Q: The target is a TIR domain-containing protein from unclassified Acidobacteriota, possibly just one domain of it: MSYKAFVSSTVKDIDLARDLAQRLEGAGIKVNAVDKAAASGEVISTKIKRALTEADEVFVILTQESLDNSNLMFEIGAASSLRKRITPIVVGLEPGELPSIIRNLKYVRYPDVGKYIEGLERQAKAA

The starting binder is a nanobody, numbered sequentially along its chain: QVQLVESGGGLVQPGRSLRLSCAASGYTISKKLMAWYRQAPGKQRELVASIYRSNRTEYADSVKGRFTISRDNGKNTVYLQMNSLKPEDTAVYYCNVPSRGYWGQGTQVTVSS

Predicted complex (target, then binder):
């Protein structure tokens, strides 16, 4: 059975989102969507909302450039209200720089993401 | 065609320093995520250092404080300054463009008495 992931980032962080998506798919995890949280005022498509609803885990790319992006924070809030497993991928940030909504989550530093994905793969196989 | 060519590896004594270079051609490294990985014999390849779009950097815990990643956009080259080298740093070091899956050929670093 396919474990499904949703990856959220800003446009500026697309390289990181692509890297994460490639690693997830290499480990047998289906990436339902890689959402580029747009500049303020853009409407989130029905396809993106469905992909979020169907995901087993929501990955959020957080960089210095993304901390004040309202659409990204909206997607985190939406995932939280759906009771999704949310895993922030913290890129080049210190713990004191993280928004409070993120500090309450079990986040993963970008250098450790490979080990995190290996853990997901092992859990799927052990079950 | 994209090429990443690592250089600067070698055999050194513990406590010494090396500077690795990764010259890129066919790909402009300015404002791109670039990374150094390493692979010791019989081990999985591990991320060592990243330099992000913003030039912020991040390191594996095992090298933090000893290694520094940087880049020179004019030379289209990424560097890894490795200080206070330890035997456990012995590995082939690879330059990488994570979002595109581009890898260099690797350069051997051996730290031994």
């Amino acid at each position: 059975m396919s474990y499904k992931a949703f990856v959220s980032s800003t446009v500026k962080d697309i390289d990181l989102a692509r890297d994460l998506a490639q690693r997830l798919e290499g480990a047998g995890i289906k990436v339902n969507a890689v959402d580029k949280a747009a500049a303020s005022g853009e409407v989130i498509s029905t396809k993106i909302k469905r992909a979020l609803t169907e995901a087993d885990e929501v990955f959020v790319i957080l960089t210095q450039e993304s901390l004040d992006n309202s659409n990204l924070m909206f997607e985190i809030g939406a995932a939280s209200s759906l009771r999704k497993r949310i895993t922030p991928i913290v890129v080049g940030l210190e713990p004191g720089e993280l928004p409070s909504i993120i500090r309450n989550l079990k986040y993963v530093r970008y250098p450790d993401v490979g080990k995190y994905i290996e853990g997901l793969e092992r859990q799927a196989k052990a079950a | 065609q994209v090429q990443l060519v690592e250089s600067g590896g070698g055999l050194v004594q513990p406590g010494r320093s090396l500077r690795l270079s990764c010259a890129a051609s066919g790909y402009t490294i300015s404002k791109k995520l670039m990374a150094w990985y390493r692979q010791a014999p019989g081990k999985q390849r591990e991320l060592v250092a990243s330099i992000y779009r913003s030039n912020r950097t991040e390191y594996a815990d095992s090298v933090k404080g000893r290694f520094t990643i940087s880049r020179d956009n004019g030379k289209n080259t990424v560097y890894l300054q490795m200080n206070s080298l330890k035997p456990e740093d012995t590995a082939v070091y690879y330059c990488n463009v994570p979002s595109r899956g581009y890898w260099g050929q690797g350069t051997q670093v051996t730290v031994s008495s």

How does it sit on the target?

A: It has no reliable placement, so none of its contacts can be named. All structures and binding effects here are computed, not measured.

Q: The first trial is Y59I, in the binder's CDR2. What does it do?

A: Predicted binding is weaker. The aromatic ring gives way to a branched side chain, but with neither version reliably placed, contacts cannot say why that matters.

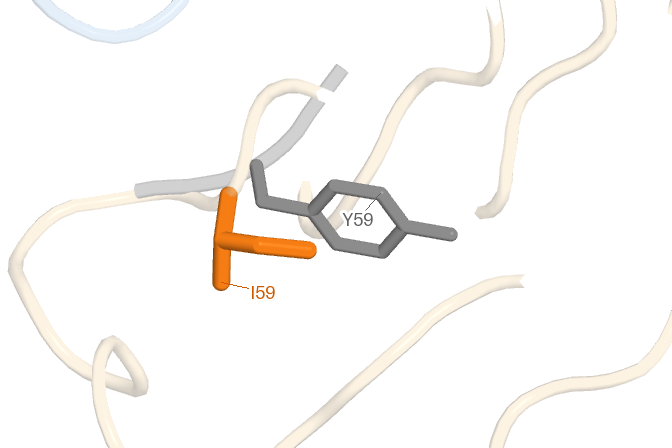
Y59I, with no target residue near enough to draw; close-ups show old side chains in gray, new ones in orange and target residues in blue. In every panel, a dashed line is a polar contact in that particular model; the text follows the consensus of the predictions, so the two can differ.

Q: What about R56K+S99P, in CDR2 and CDR3, where the old residues have no known partners?

A: The pair gives weaker predicted binding. Lysine keeps the positive charge and proline stiffens the backbone, but the placement stays uncertain and neither can be singled out.

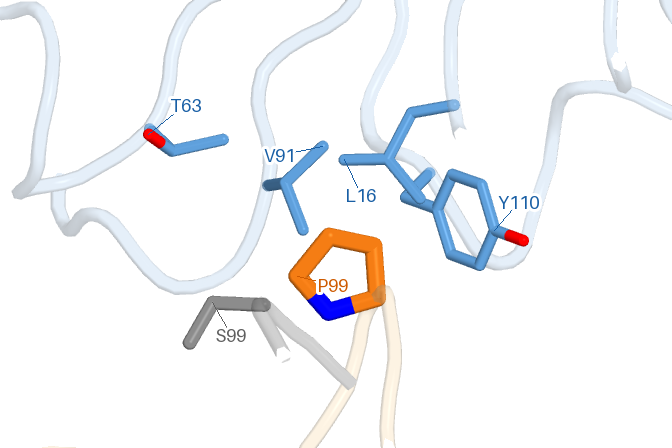
S99P with target L16, T63, V91 and Y110.

Q: And S99R alone, at that same unplaced serine?

A: Predicted binding is weaker than for the start. No dependable pose emerges to explain the cost of this long, charged side chain.

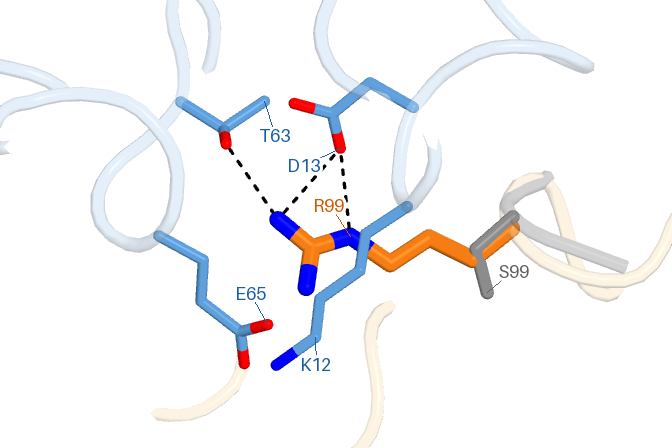
S99R with target K12, D13, T63 and E65.

Q: S50T+S54A changes two CDR2 serines with no established contacts. How does it fare?

A: It weakens predicted binding. One mutation adds a methyl and the other removes a hydroxyl, but without a settled pose the cause is unclear.

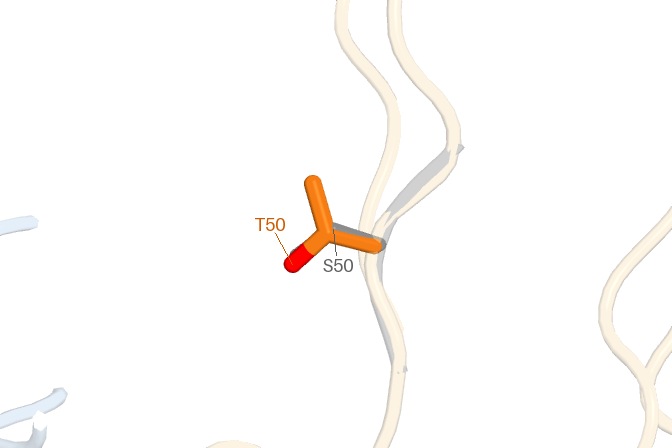
S50T, with no target residue close enough to be drawn.

Q: Next is L33I+P98I, in CDR1 and CDR3, also without known contacts. What happens?

A: Predicted binding is stronger, and this becomes the current lead. A credible pose appears, with binder I33 against target L16 and binder I98 against target Y110. Hydrophobic packing on these helix residues may anchor the nanobody, though the trial cannot divide the credit.

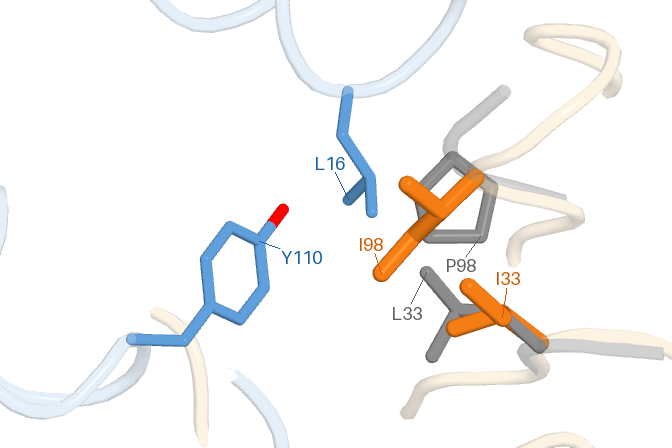
L33I+P98I with target L16 and Y110.

Q: Binder S99 now rests against target D15. What does S99G do?

A: It strengthens predicted binding and joins the current lead. Glycine only grazes target D15 and D19. Dropping the side chain may relieve crowding against that helix, or let CDR3 bend more comfortably.

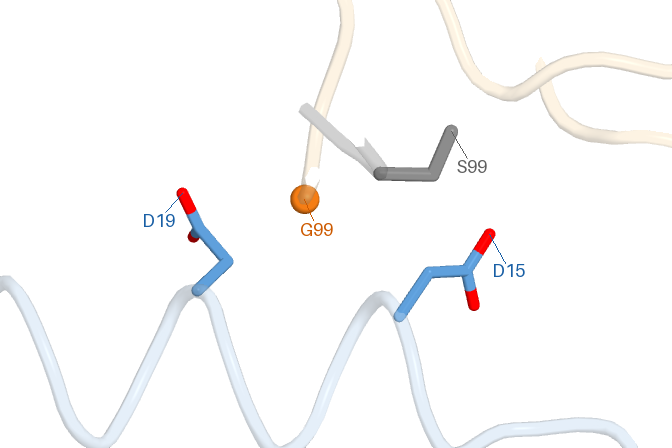
S99G with target D15 and D19.

Q: In CDR2, binder E58 hydrogen-bonds to the target's G92 backbone, forms a salt bridge with R109 and lies against P111. What about E58I?

A: Predicted binding is much weaker, and the pose becomes unreliable. Isoleucine offers neither hydrogen bonding nor charge, which suggests that this spot needs a polar partner.

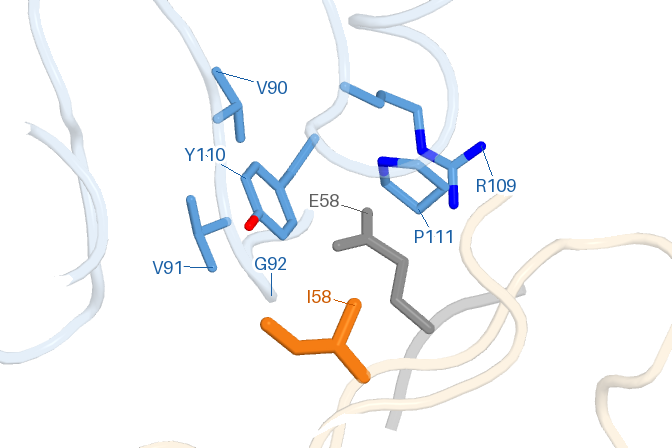
E58I with target V91, G92, R109 and P111.

Q: Binder R56 hydrogen-bonds to target Q64 and the G92 backbone and pairs with E97, while binder G99 skims D15 and D19. How does R56K+G99A compare?

A: It is weaker in predicted binding. K56 keeps the G92 and E97 interactions but loses Q64, and A99 presses on D15. Binder Y52, R53 and I98 also lose contact with target Y110, E65 and L16, respectively. Lysine's fewer hydrogen-bond donors or alanine's added bulk could be responsible.

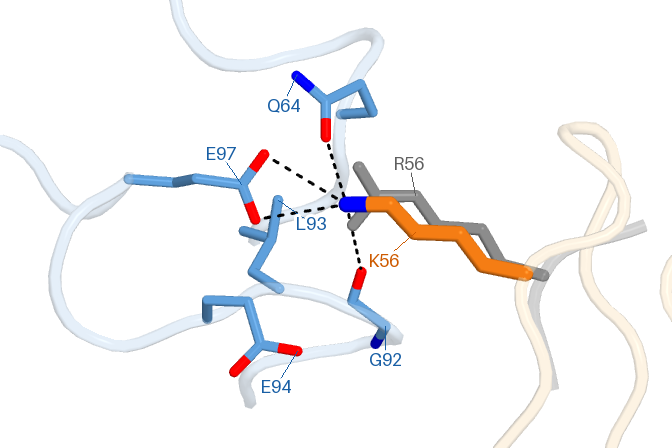
R56K with target Q64, G92 and E97.

Q: E58P+G99A replaces the glutamate that meets target G92, R109 and P111, and the glycine near D15 and D19. What follows?

A: Predicted binding is far weaker, with no trustworthy pose. Proline removes the carboxylate and may distort the backbone. That fits the E58I result, although the alanine could contribute.

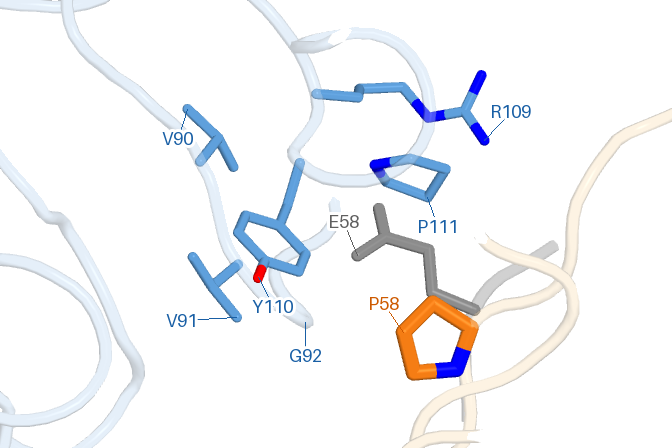
E58P with target V91, G92, R109 and P111.

Q: In CDR2, binder Y52 lies against target V91, G92 and Y110, while N55 has no lasting contact. What does Y52L+N55D give?

A: Stronger predicted binding, so both mutations enter the current lead. L52 touches only V91, and D55 has no regular partner. Binder R53, R56 and E58 gain packing on target K12, Q64 and V91, respectively. The smaller leucine may let the loop settle closer, but the added negative charge could also matter.

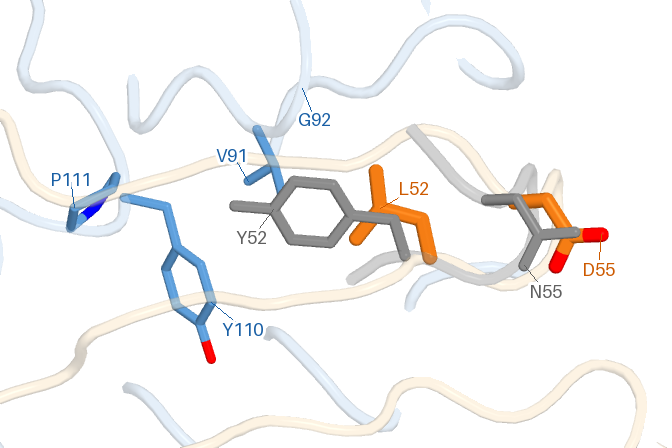
Y52L+N55D with target V91, G92, Y110 and P111.

Q: Binder I33 sits against target L16. What is the effect of I33V?

A: Predicted binding becomes much weaker. The nanobody adopts a different pose, with V33 against target G92. Valine is just one carbon smaller, but may be too short to hold the L16 contact.

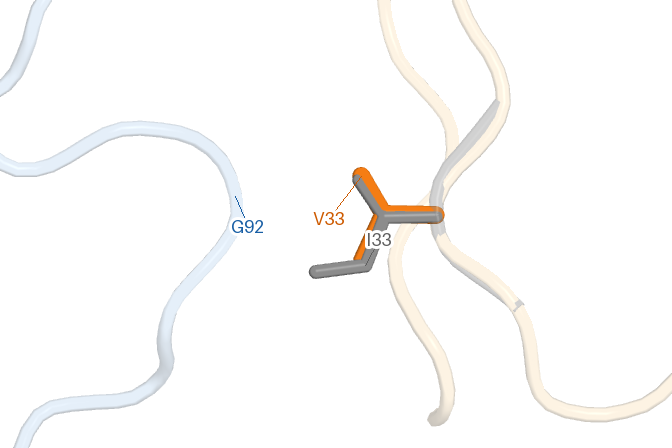
I33V with target G92, the old binder overlaid on the new pose.

Q: Binder I98 now contacts target L16 and D19, and G99 brushes D15, R18 and D19. What about I98K+G99Q?

A: The result is far weaker predicted binding. No convincing pose remains. Despite the nearby target aspartates, lysine may be a poor substitute for hydrophobic packing on L16, and glutamine may crowd the helix.

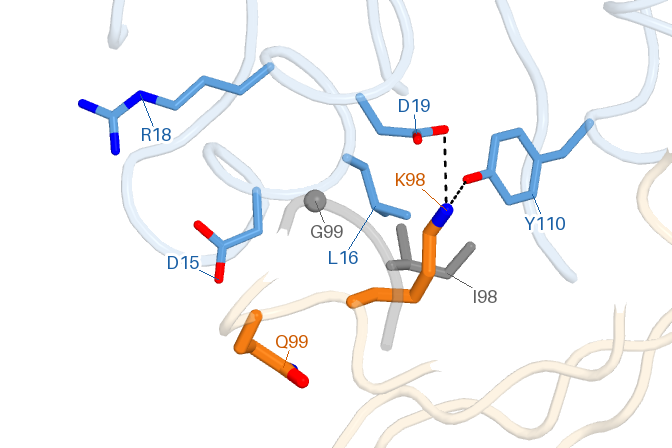
I98K+G99Q with target D15, L16, R18 and D19.

Q: R56N+Y59D changes the arginine that engages target Q64, G92 and E97, and a tyrosine whose backbone hydrogen-bonds to target R109. How does that go?

A: Predicted binding comes out weaker. N56 makes no lasting contact, while D59 keeps the backbone bond. Binder A60 and D61 gain contacts with target P111 and D112, but binder R53 leaves K12, and binder E58 loses its V91 packing and R109 salt bridge. Losing arginine's reach and charge is a plausible cause, though not an isolated one.

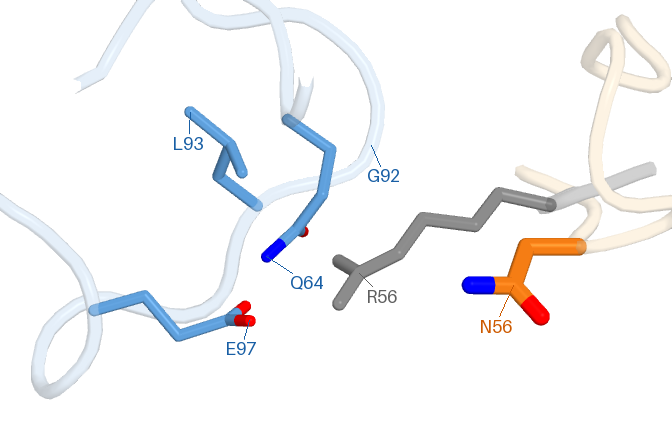
R56N with target Q64, G92, L93 and E97.

Q: In CDR1, binder K31 has no regular partner and I33 touches target L16. What does K31D+I33L do?

A: Predicted binding is stronger, making this the current lead. D31 also lacks a regular partner, the restored L33 keeps the L16 contact, and binder R100 gains packing on target D15. Leucine's shape or the charge reversal might help; the contacts do not decide between them.

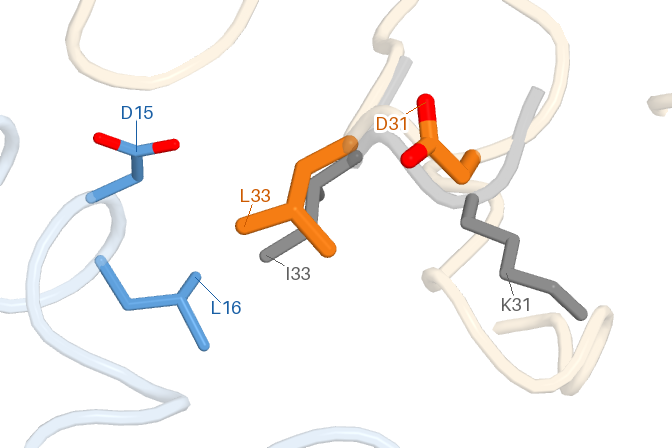
K31D+I33L with target D15 and L16.

Q: Binder L52 rests on target V91, and binder I98 on L16, D19 and Y110. What comes of L52D+I98V?

A: Much weaker predicted binding, and no dependable placement. Aspartate puts a charge at a hydrophobic contact, while valine shortens a side chain that spans two target helices. Either could undermine the packing.

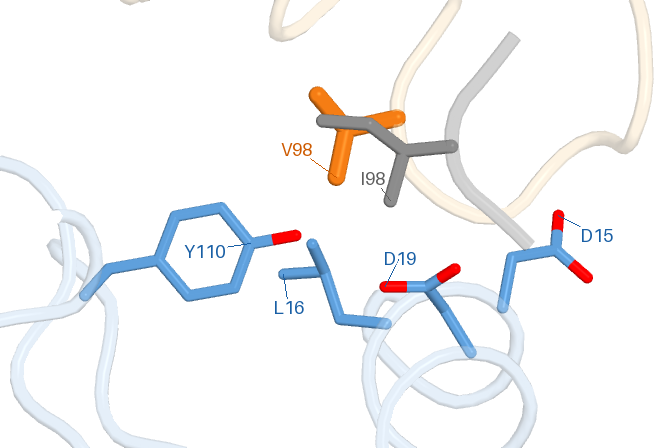
I98V with target D15, L16, D19 and Y110.

Q: Binder E58 lies against target V91, G92 and P111, with its G92 hydrogen bond and R109 salt bridge. What about E58D?

A: This makes predicted binding stronger and is carried into the current lead. D58 keeps the hydrogen bond and the V91 and P111 packing, but gives up the salt bridge and the G92 packing. Binder S50 now reaches target Y110, and binder R56 packs against G92. The shorter acid may draw CDR2 closer, suggesting that the backbone bond matters more here than the salt bridge.

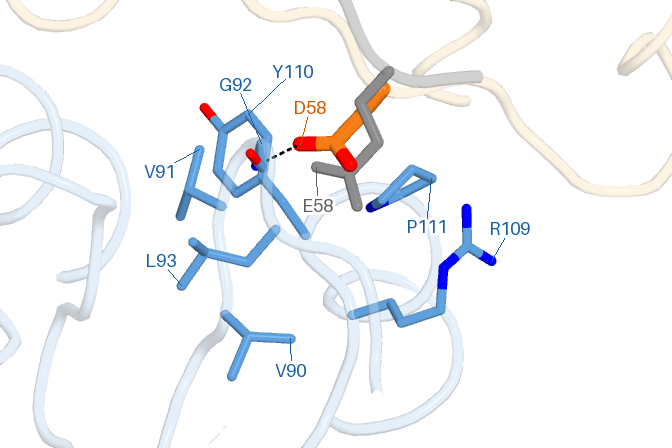
E58D with target V91, G92, R109, Y110 and P111.

Q: Binder R56 holds target Q64, G92 and E97, and G99 lightly touches D15, R18, D19 and Q22. How does R56H+G99D fare?

A: Predicted binding is far weaker. The pose turns uncertain. Histidine is shorter than arginine and mostly neutral, and the new aspartate could be repelled by target D15 and D19, so both are suspects.

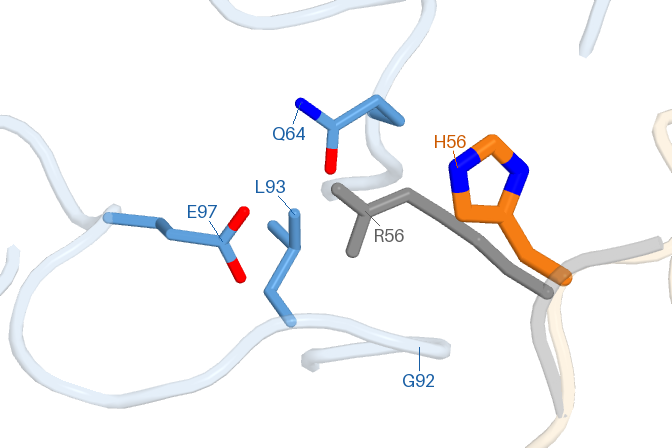
R56H with target Q64, G92, L93 and E97.

Q: D58Y+G99D replaces the aspartate that meets target V91, G92 and P111, along with that same glycine. What happens?

A: The pair leaves predicted binding much weaker. The binder cannot be placed reliably. Tyrosine may be too bulky for the site beside G92, but D99 may again face an acidic helix, and their effects cannot be separated.

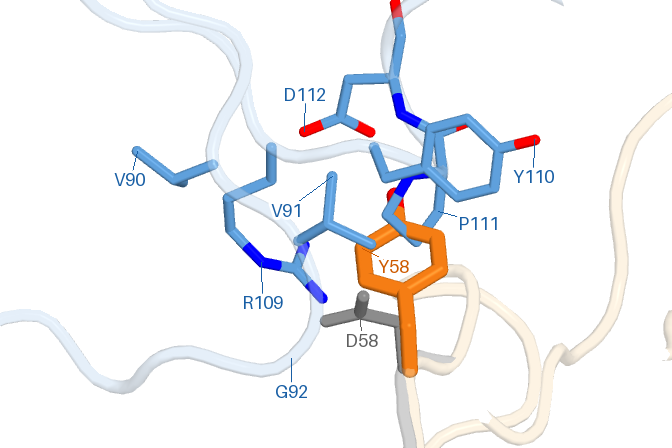
D58Y, overlaid on the earlier design's pose, with target V91, G92, R109 and P111.

Q: Which design is best overall?

A: The one reached with E58D. Relative to the start it carries K31D+Y52L+N55D+E58D+P98I+S99G, with position 33 back to leucine. Its predicted binding is far stronger, and its modelled interface is confident.

Its sequence is: QVQLVESGGGLVQPGRSLRLSCAASGYTISDKLMAWYRQAPGKQRELVASILRSDRTDYADSVKGRFTISRDNGKNTVYLQMNSLKPEDTAVYYCNVIGRGYWGQGTQVTVSS

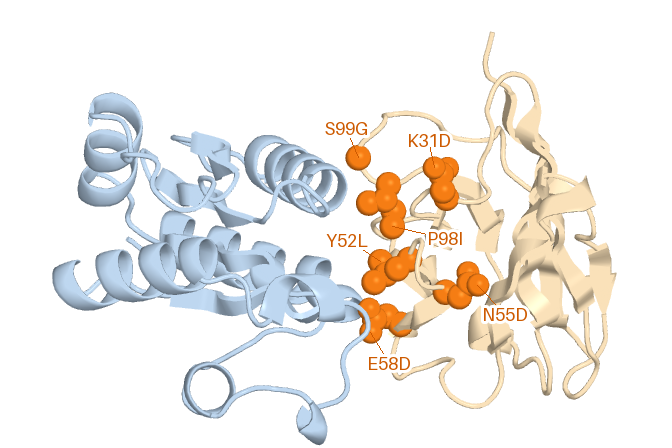
The whole final complex, with the target in pale blue, the binder in pale orange and side chains that differ from the start as orange spheres.

Q: What does this target want from a binder?

A: The predictions favor hydrophobic side chains of the right size: leucine or isoleucine at binder 33 against target L16, isoleucine at 98 against L16, D19 and Y110, and leucine at 52 against V91. They favor glycine at 99, beside the helix carrying target D15 and D19.

In CDR2, they favor arginine at 56, reaching target Q64, the G92 backbone and E97, and a short acid at 58, also bonding to the G92 backbone. The binder's backbone at 59 bonds to target R109.

Other modelled contacts come from binder residues that are the same as at the start. Binder L47 and S50 pack against target Y110, binder Y37 hydrogen-bonds to R23, and binder Q44 touches E118. Binder D61 and R100 form salt bridges with target R109 and D15, although each also lies near a like charge. The aspartates at binder 31 and 55 arrive with other mutations, so their value is unresolved.

The clearest things to avoid, by these predictions, are shrinking 33 to valine and replacing the acid at 58 with a hydrophobic residue. Paired mutations also caution against replacing R56, placing charge at 52 or 98, shortening 98, or adding a side chain at 99.